A tryptophan sits in a loop of a bacterial GIY-YIG domain-containing protein, between helical stretches that carry arginines. This protein is our target, and the binder is a nanobody. All structures and binding effects here come from computation rather than measurement.

Target: MHKQPAVYILASKRNGTLYVGVTSDLPKRVWEHKNNLVEGFTKRYRIHILVWYELHNNMESAILREKRIKGWKRSWKLRLIESINRDWQDLYHSIVWLDSGFRPLASA

Starting nanobody: QVQLVESGGGMVQPGGSLRLSCAASGFTISDYSMSWVRRAPGKGPEWVSDIYALDGFTYYADSVKGRFTISRDNAKNTLYLQMNSLKPEDTALYYCVKKNQININIPDSWGQGTQVTVSS

Predicted complex (target, then binder):
């Protein structure tokens, strides 16, 4: 089992509706969202674009971070997204084509 | 170009206090999670404290909890570590660390360090 704790943000479009989540398997979880296999908010509002994520060593750290980010005002969430993804590109293709492993976008 | 310059170290008696500073340039300090890490003589790096990007949530190693306070001044683009009730085991070279935005477990940049020596 390839567990990689991560916090992530999905968007409906550039500067659209946002969803903050946490998972131990980011490629699978985002795929589930994109295919409407997750009941609730993201399915209802078609929030499928992966616009930001943050990798953590353990789920406790990731969950705490997710909880904090969920409570942020929108402007802070936008600033966070744009700090790594100014153009609001869908980051999903960057994380899924590594078959057995998750490889994030390169940082400089 | 990212730079981190620590200062404020020195010699102090047990029970004393010091305030470390880390002047950051080349990036906006509040956009990144930041850490203090220390390295005692003959030992590997030991994590001391984190402050998270944007909301500034703080977290401490058990060995310093209640004695050390991490903070930042966004207007001065500077990270701080207030160290109170210092003990000889706090003697170390203290580094300011900028963490990677995508993988928070990876340090991006380190300062040169500032020496803290606690002895009578």
């Amino acid at each position: 089992m390839h567990k990689q704790p991560a916090v992530y943000i999905l968007a409906s479009k550039r500067n659209g509706t946002l969803y903050v989540g946490v998972t131990s398997d980011l490629p699978k979880r985002v795929w589930e969202h994109k295919n409407n296999l997750v009941e609730g908010f993201t399915k209802r509002y078609r929030i499928h674009i992966l616009v930001w994520y943050e990798l953590h060593n353990n789920m406790e750290s990731a969950i705490l971070r997710e909880k904090r980010i969920k409570g942020w005002k929108r402007s802070w969430k936008l600033r966070l997204i744009e700090s790594i993804n100014r153009d609001w590109q869908d980051l999903y293709h960057s994380i899924v084509w590594l078959d057995s492993g998750f490889r994030p976008l390169a940082s400089a | 170009q990212v730079q981190l310059v620590e200062s404020g170290g020195g010699m102090v008696q047990p029970g004393g206090s010091l305030r470390l500073s880390c002047a950051a340039s080349g990036f906006t300090i509040s956009d990144y999670s930041m850490s203090w890490v220390r390295r005692a003589p003959g030992k590997g790096p030991e994590w001391v404290s984190d402050i998270y990007a944007l909301d500034g949530f703080t977290y401490y190693a058990d060995s310093v909890k209640g004695r050390f306070t991490i903070s930042r001044d966004n207007a001065k683009n500077t990270l701080y570590l207030q160290m109170n009730s210092l003990k000889p085991e706090d003697t170390a070279l203290y580094y300011c660390v900028k963490k990677n935005q995508i993988n928070i477990n990876i340090p991006d940049s380190w300062g040169q360090g500032t020496q803290v020596t606690v002895s009578s």

Numbering is sequential along each chain and follows no antibody scheme. The binder's three binding loops are CDR1, CDR2 and CDR3, and each variant is built on the best design so far, called the reference.

Had we changed aspartate 31 to methionine and glutamine 101 to threonine, would the binder hold more firmly? No, it is predicted to hold about as firmly, so the reference stays. In CDR1, a salt bridge to the target's Arg79 becomes simple packing. In CDR3, Thr101 still touches the target's Ile84 but loses the hydrogen bond to Ser83. These polar links seem dispensable.

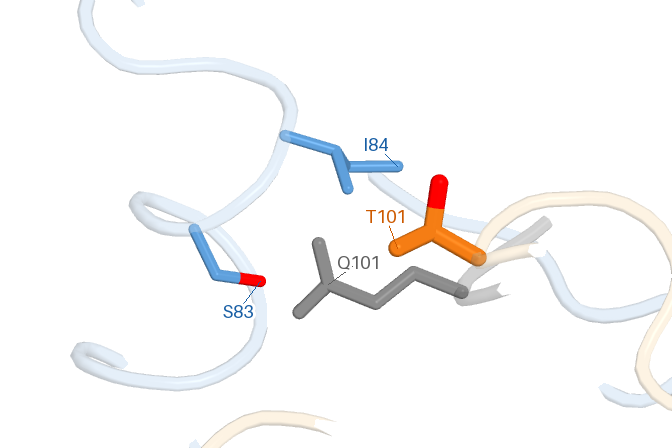
Glutamine 101 (gray) to threonine (orange), with the target's Ser83 and Ile84 (blue). These views use one predicted model apiece and draw its polar contacts as dashes; the description keeps to bonds found in a majority of the models.

How does binding shift, if at all, with leucine 54 to isoleucine? Predicted binding shifts upward, giving a new reference. This CDR2 residue keeps its contacts with the target's Trp72, Arg79 and Leu80 and adds Trp76. Branching nearer the backbone probably fits this largely hydrophobic patch better.

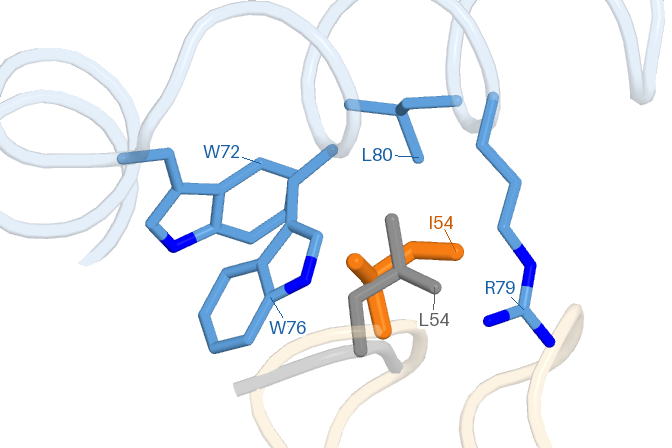
Leucine 54 to isoleucine, with the target's Trp72, Trp76, Arg79 and Leu80.

Imagine changing only asparagine 105 to tyrosine: how would affinity compare? Computed affinity is comparable, and asparagine stays. The ring, in CDR3, rests against the target's Asn57 without the former hydrogen bond, which apparently contributes little.

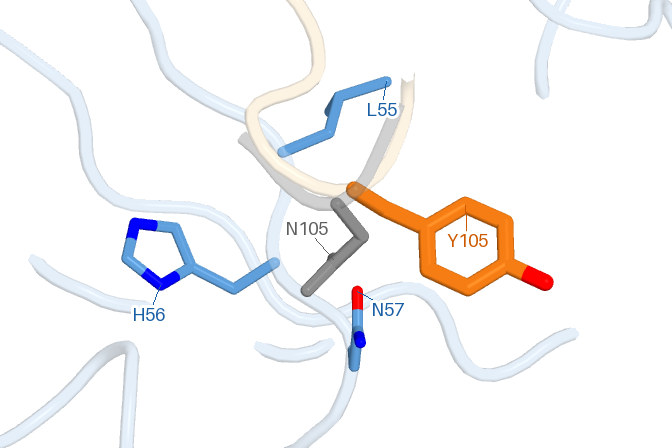
Asparagine 105 to tyrosine, near the target's His56 and Asn57.

Would isoleucine 102 to arginine, with asparagine 105 to phenylalanine, tighten the hold? No, the predicted hold is far weaker, and both are dropped. The binder's Ile102 ordinarily lies against the target's Tyr53 and pairs backbones with Leu55, while its Asn105 meets the target's Asn57. The variant cannot be placed reliably. A charge may suit that strand poorly, but neither mutation is tested alone.

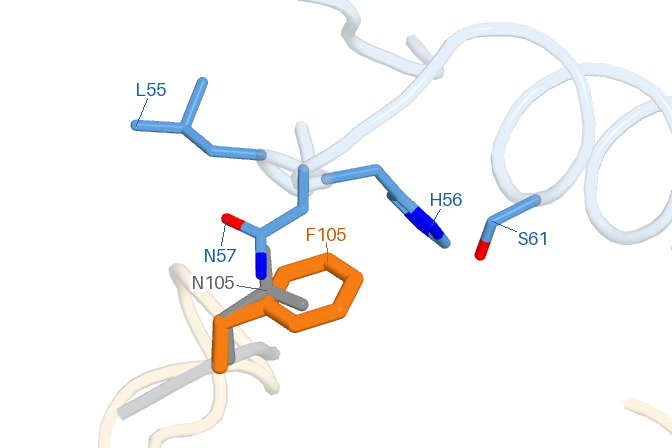
Asparagine 105 to phenylalanine, overlaid on the reference pose near the target's His56 and Asn57.

What happens to binding with aspartate 55 to asparagine? Predicted binding falls steeply, so aspartate stays. In the reference, this CDR2 residue forms salt bridges with the target's Arg65 and Arg68 and a hydrogen bond with Trp72. Asparagine, similar in shape but neutral, yields no dependable complex, suggesting that the negative charge matters.

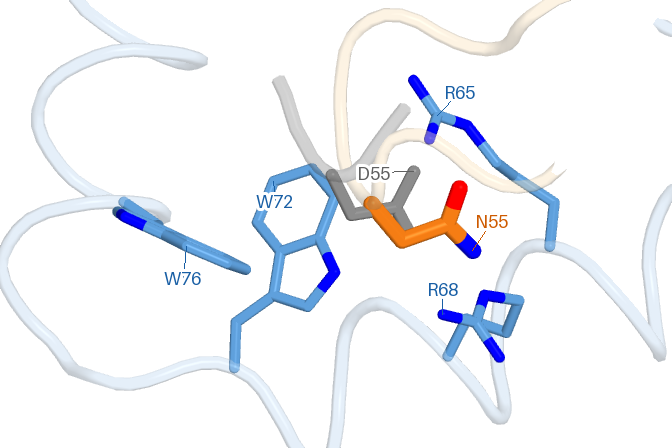
Aspartate 55 to asparagine, overlaid on the reference pose with the target's Arg65, Arg68 and Trp72.

Suppose the only difference is isoleucine 102 to valine: where would affinity stand? Modelled affinity is roughly unchanged, and the reference stands. Valine preserves both the packing on the target's Tyr53 and the backbone bond to Leu55, so isoleucine's extra carbon seems unnecessary.

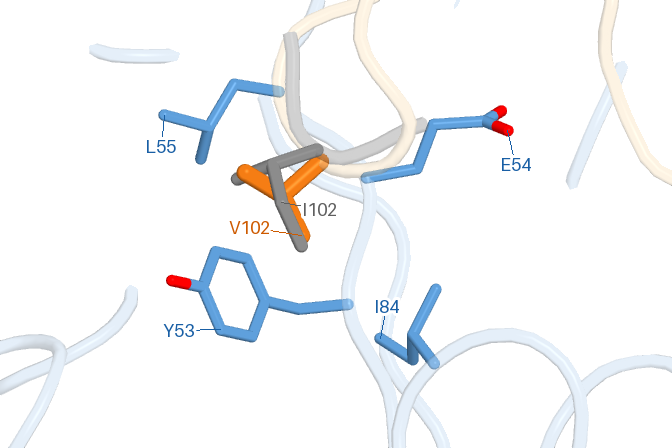
Isoleucine 102 to valine, with the target's Tyr53 and Leu55.

Had we changed phenylalanine 57 to asparagine, would the grip be firmer? No, it is predicted to be far looser, and phenylalanine stays. This CDR2 ring lies against the target's Arg68, and without it the binder's placement is uncertain. Aromatic faces pair well with arginine's flat, charged tip, a role that a small amide probably cannot fill.

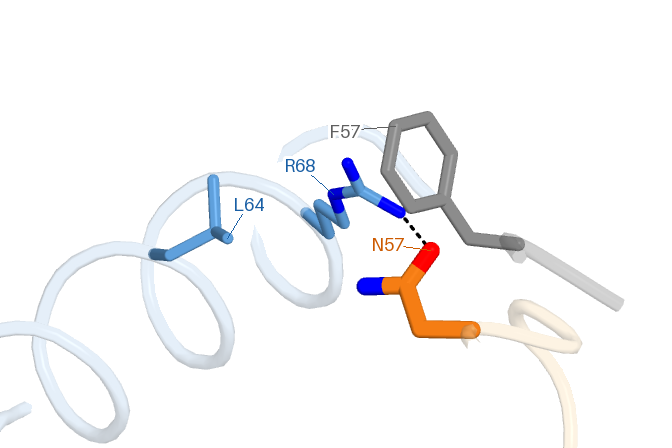
Phenylalanine 57 to asparagine, with the target's Leu64 and Arg68.

Which way, if any, does binding move with aspartate 55 to tryptophan? Computed binding moves sharply downward, and the mutation is discarded. No trustworthy structure emerges, but tryptophan removes the charge facing the target's Arg65 and Arg68 and may also crowd Trp72.

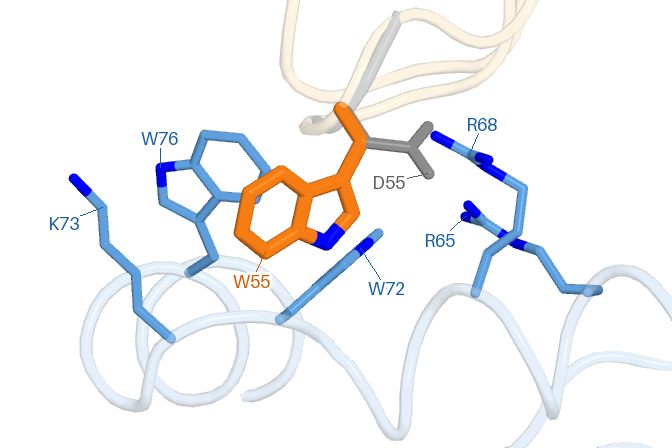
Aspartate 55 to tryptophan, overlaid on the reference pose with the target's Arg65, Arg68, Trp72 and Trp76.

Picture serine 33 to aspartate alone: how would affinity compare? Predicted affinity is far lower, so serine stays. This CDR1 serine has no consistent target contact and the variant has no reliable placement, so contacts do not explain the result.

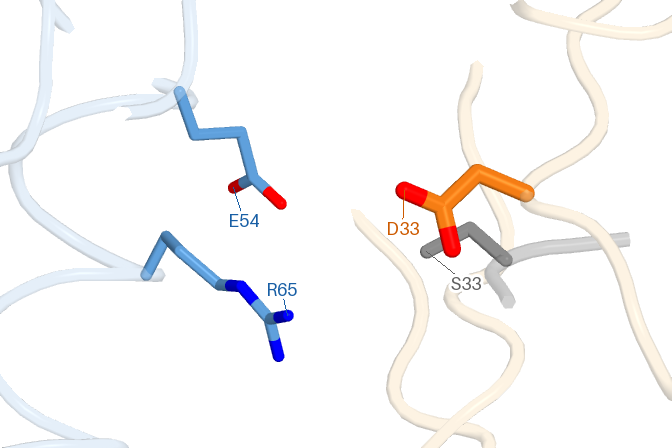
Serine 33 to aspartate, near the target's Glu54 and Arg65.

Would the binder hold more firmly with aspartate 55 to leucine and isoleucine 104 to tryptophan? No, far less firmly by prediction, and neither is kept. In the reference, CDR3's Ile104 touches the target's Glu54 and His56 and pairs backbones with Leu55. The variant's contacts are unresolved. Losing the binder's Asp55 charge could suffice, so we learn little about tryptophan at 104.

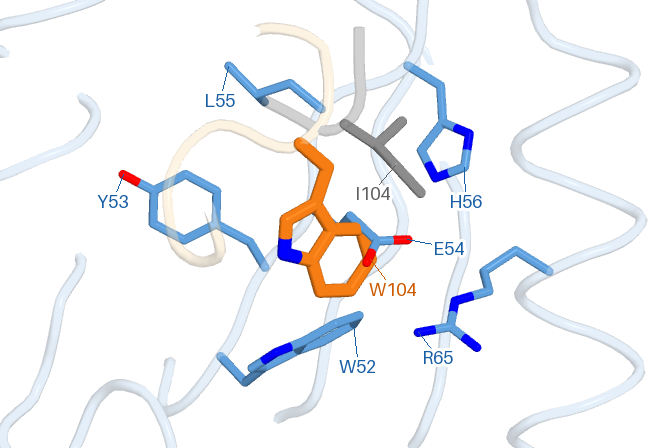
Isoleucine 104 to tryptophan, overlaid on the reference pose with the target's Glu54, Leu55 and His56.

How does binding respond to asparagine 103 to arginine? Predicted binding rises, and this variant becomes the reference. Both CDR3 side chains lean on the target's Leu55, while the binder's Asn105 now directs its hydrogen bond to the backbone of the target's Asn57. The loop may settle better, though these contacts offer no clear explanation.

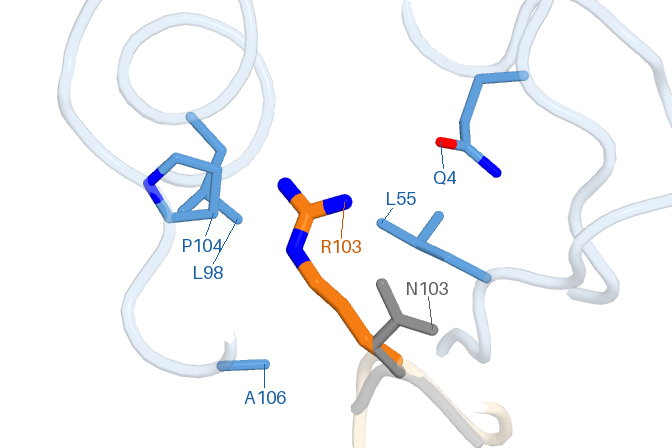
Asparagine 103 to arginine, with the target's Gln4, Leu55 and Leu98.

Imagine aspartate 31 to asparagine together with tyrosine 59 to aspartate: what becomes of affinity? Computed affinity is higher, and both carry forward. The binder's Asn31 only grazes the target's Arg79 and Ser83, giving up the salt bridge, and position 59 in CDR2 loses its hydrogen bond to the target's Arg68. Lost contacts do not explain a gain, and neither mutation can take sole credit.

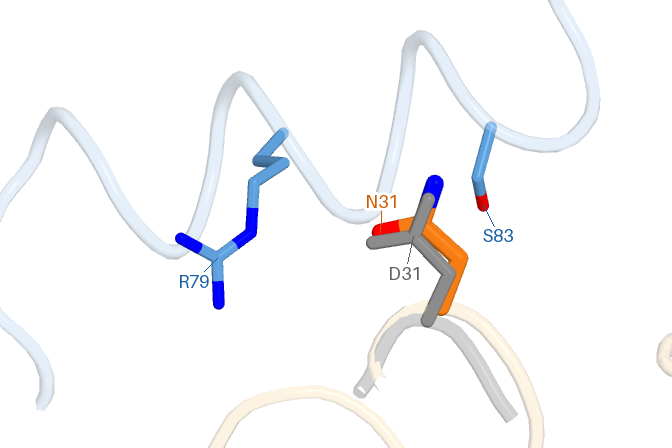
Aspartate 31 to asparagine, with the target's Arg79 and Ser83.

Had we changed aspartate 55 to serine and phenylalanine 57 to leucine, would the hold strengthen? No, the modelled hold weakens greatly, and the reference stays. The target's Arg68 loses both its acidic and its aromatic partner, and no convincing complex results. This agrees with the single mutations at those positions, though the two effects cannot be separated.

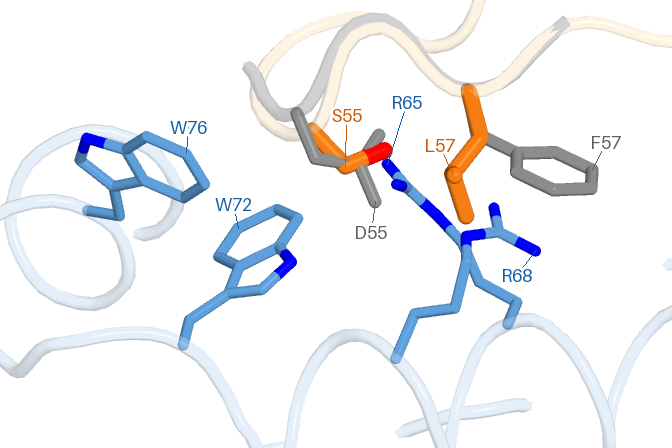
Aspartate 55 to serine and phenylalanine 57 to leucine, overlaid on the reference pose with the target's Arg65, Arg68 and Trp72.

Does binding shift with glutamine 101 to tyrosine and isoleucine 106 to valine? Predicted binding shifts downward, so both are dropped. The binder's residue 101 leaves the target's Ser83 and Ile84 for Glu54, while residue 106 has no consistent contact either way. The binder moves, and its Ile102 loses the backbone bond to the target's Leu55, a plausible source of the decline.

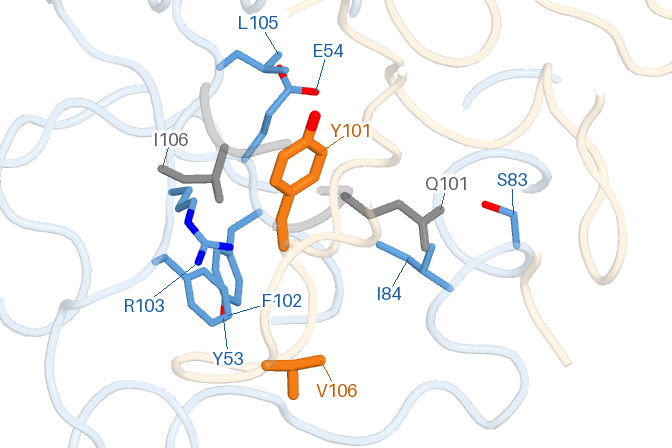
Glutamine 101 to tyrosine and isoleucine 106 to valine, with the target's Tyr53, Glu54, Ser83 and Ile84.

Consider asparagine 31 to aspartate with phenylalanine 57 to glycine: how would affinity compare? Expected affinity is much lower, and the reference holds. The binder shifts, with its Asp31 resting on the target's Ser83 and its Gly57 scarcely reaching Arg68. This fits a need for the ring, although the pair does not isolate it.

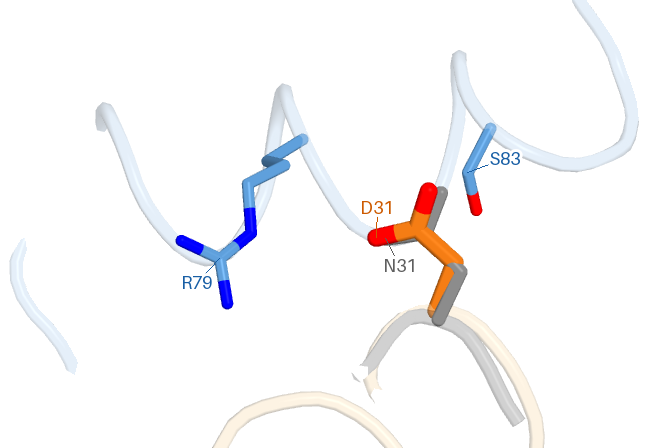
Asparagine 31 to aspartate, with the target's Arg79 and Ser83.

Would isoleucine 54 to proline give a firmer grip? No, the predicted grip is far weaker, so isoleucine stays. The binder repositions, and proline touches only the target's Trp72, losing Trp76, Arg79 and Leu80. Its compact ring probably underfills the patch and may distort CDR2.

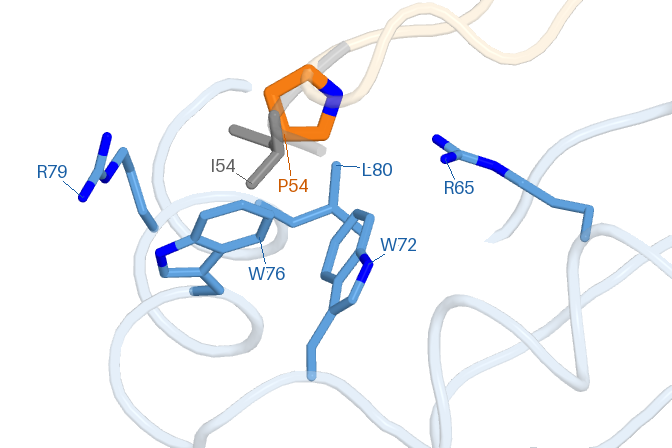
Isoleucine 54 to proline, with the target's Trp72, Trp76, Arg79 and Leu80.

How does binding shift, if at all, with isoleucine 29 to phenylalanine and alanine 53 to proline? Predicted binding shifts upward, and both are kept. Residue 29 in CDR1 has no consistent target contact before or after. In CDR2, Pro53 loses alanine's backbone bond to the target's Arg65, and the binder's Asp55 loses its salt bridge to that arginine. The contacts do not explain the gain, though either mutation might steady the loops.

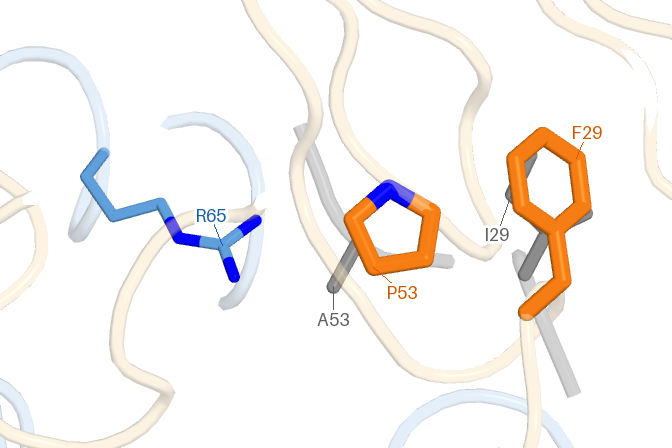
Alanine 53 to proline and isoleucine 29 to phenylalanine, with the target's Arg65.

This variant is the best overall, with a confidently modelled interface and far better predicted binding than the start. It carries Phe29, Asn31, Pro53, Ile54, Asp59 and Arg103.

Final nanobody: QVQLVESGGGMVQPGGSLRLSCAASGFTFSNYSMSWVRRAPGKGPEWVSDIYPIDGFTDYADSVKGRFTISRDNAKNTLYLQMNSLKPEDTALYYCVKKNQIRINIPDSWGQGTQVTVSS

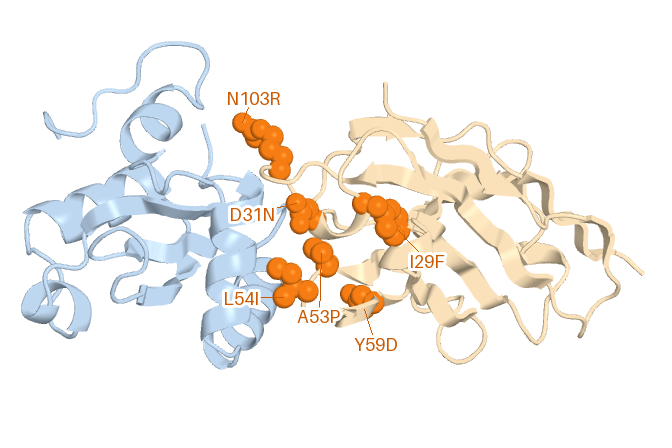
The final complex, with the target pale blue, the binder pale orange and side chains that differ from the start as orange spheres.

What, then, does this target want from a binder? In CDR2, the predictions favor isoleucine at 54 against the target's Trp72, Trp76, Arg79 and Leu80, aspartate at 55 facing its Arg68 and Trp72, and an aromatic ring at 57 against that same arginine. In CDR3, they favor backbone pairing from binder positions 102 and 104 to the target's Leu55, with isoleucine or valine at 102 and arginine at 103.

Some polar contacts appear expendable, including the salt bridge to the target's Arg79 and the hydrogen bond to its Asn57. On the binder, the predictions argue against removing the charge at 55 or the ring at 57, placing proline at 54 or aspartate at 33, and disturbing the backbone pairing of CDR3.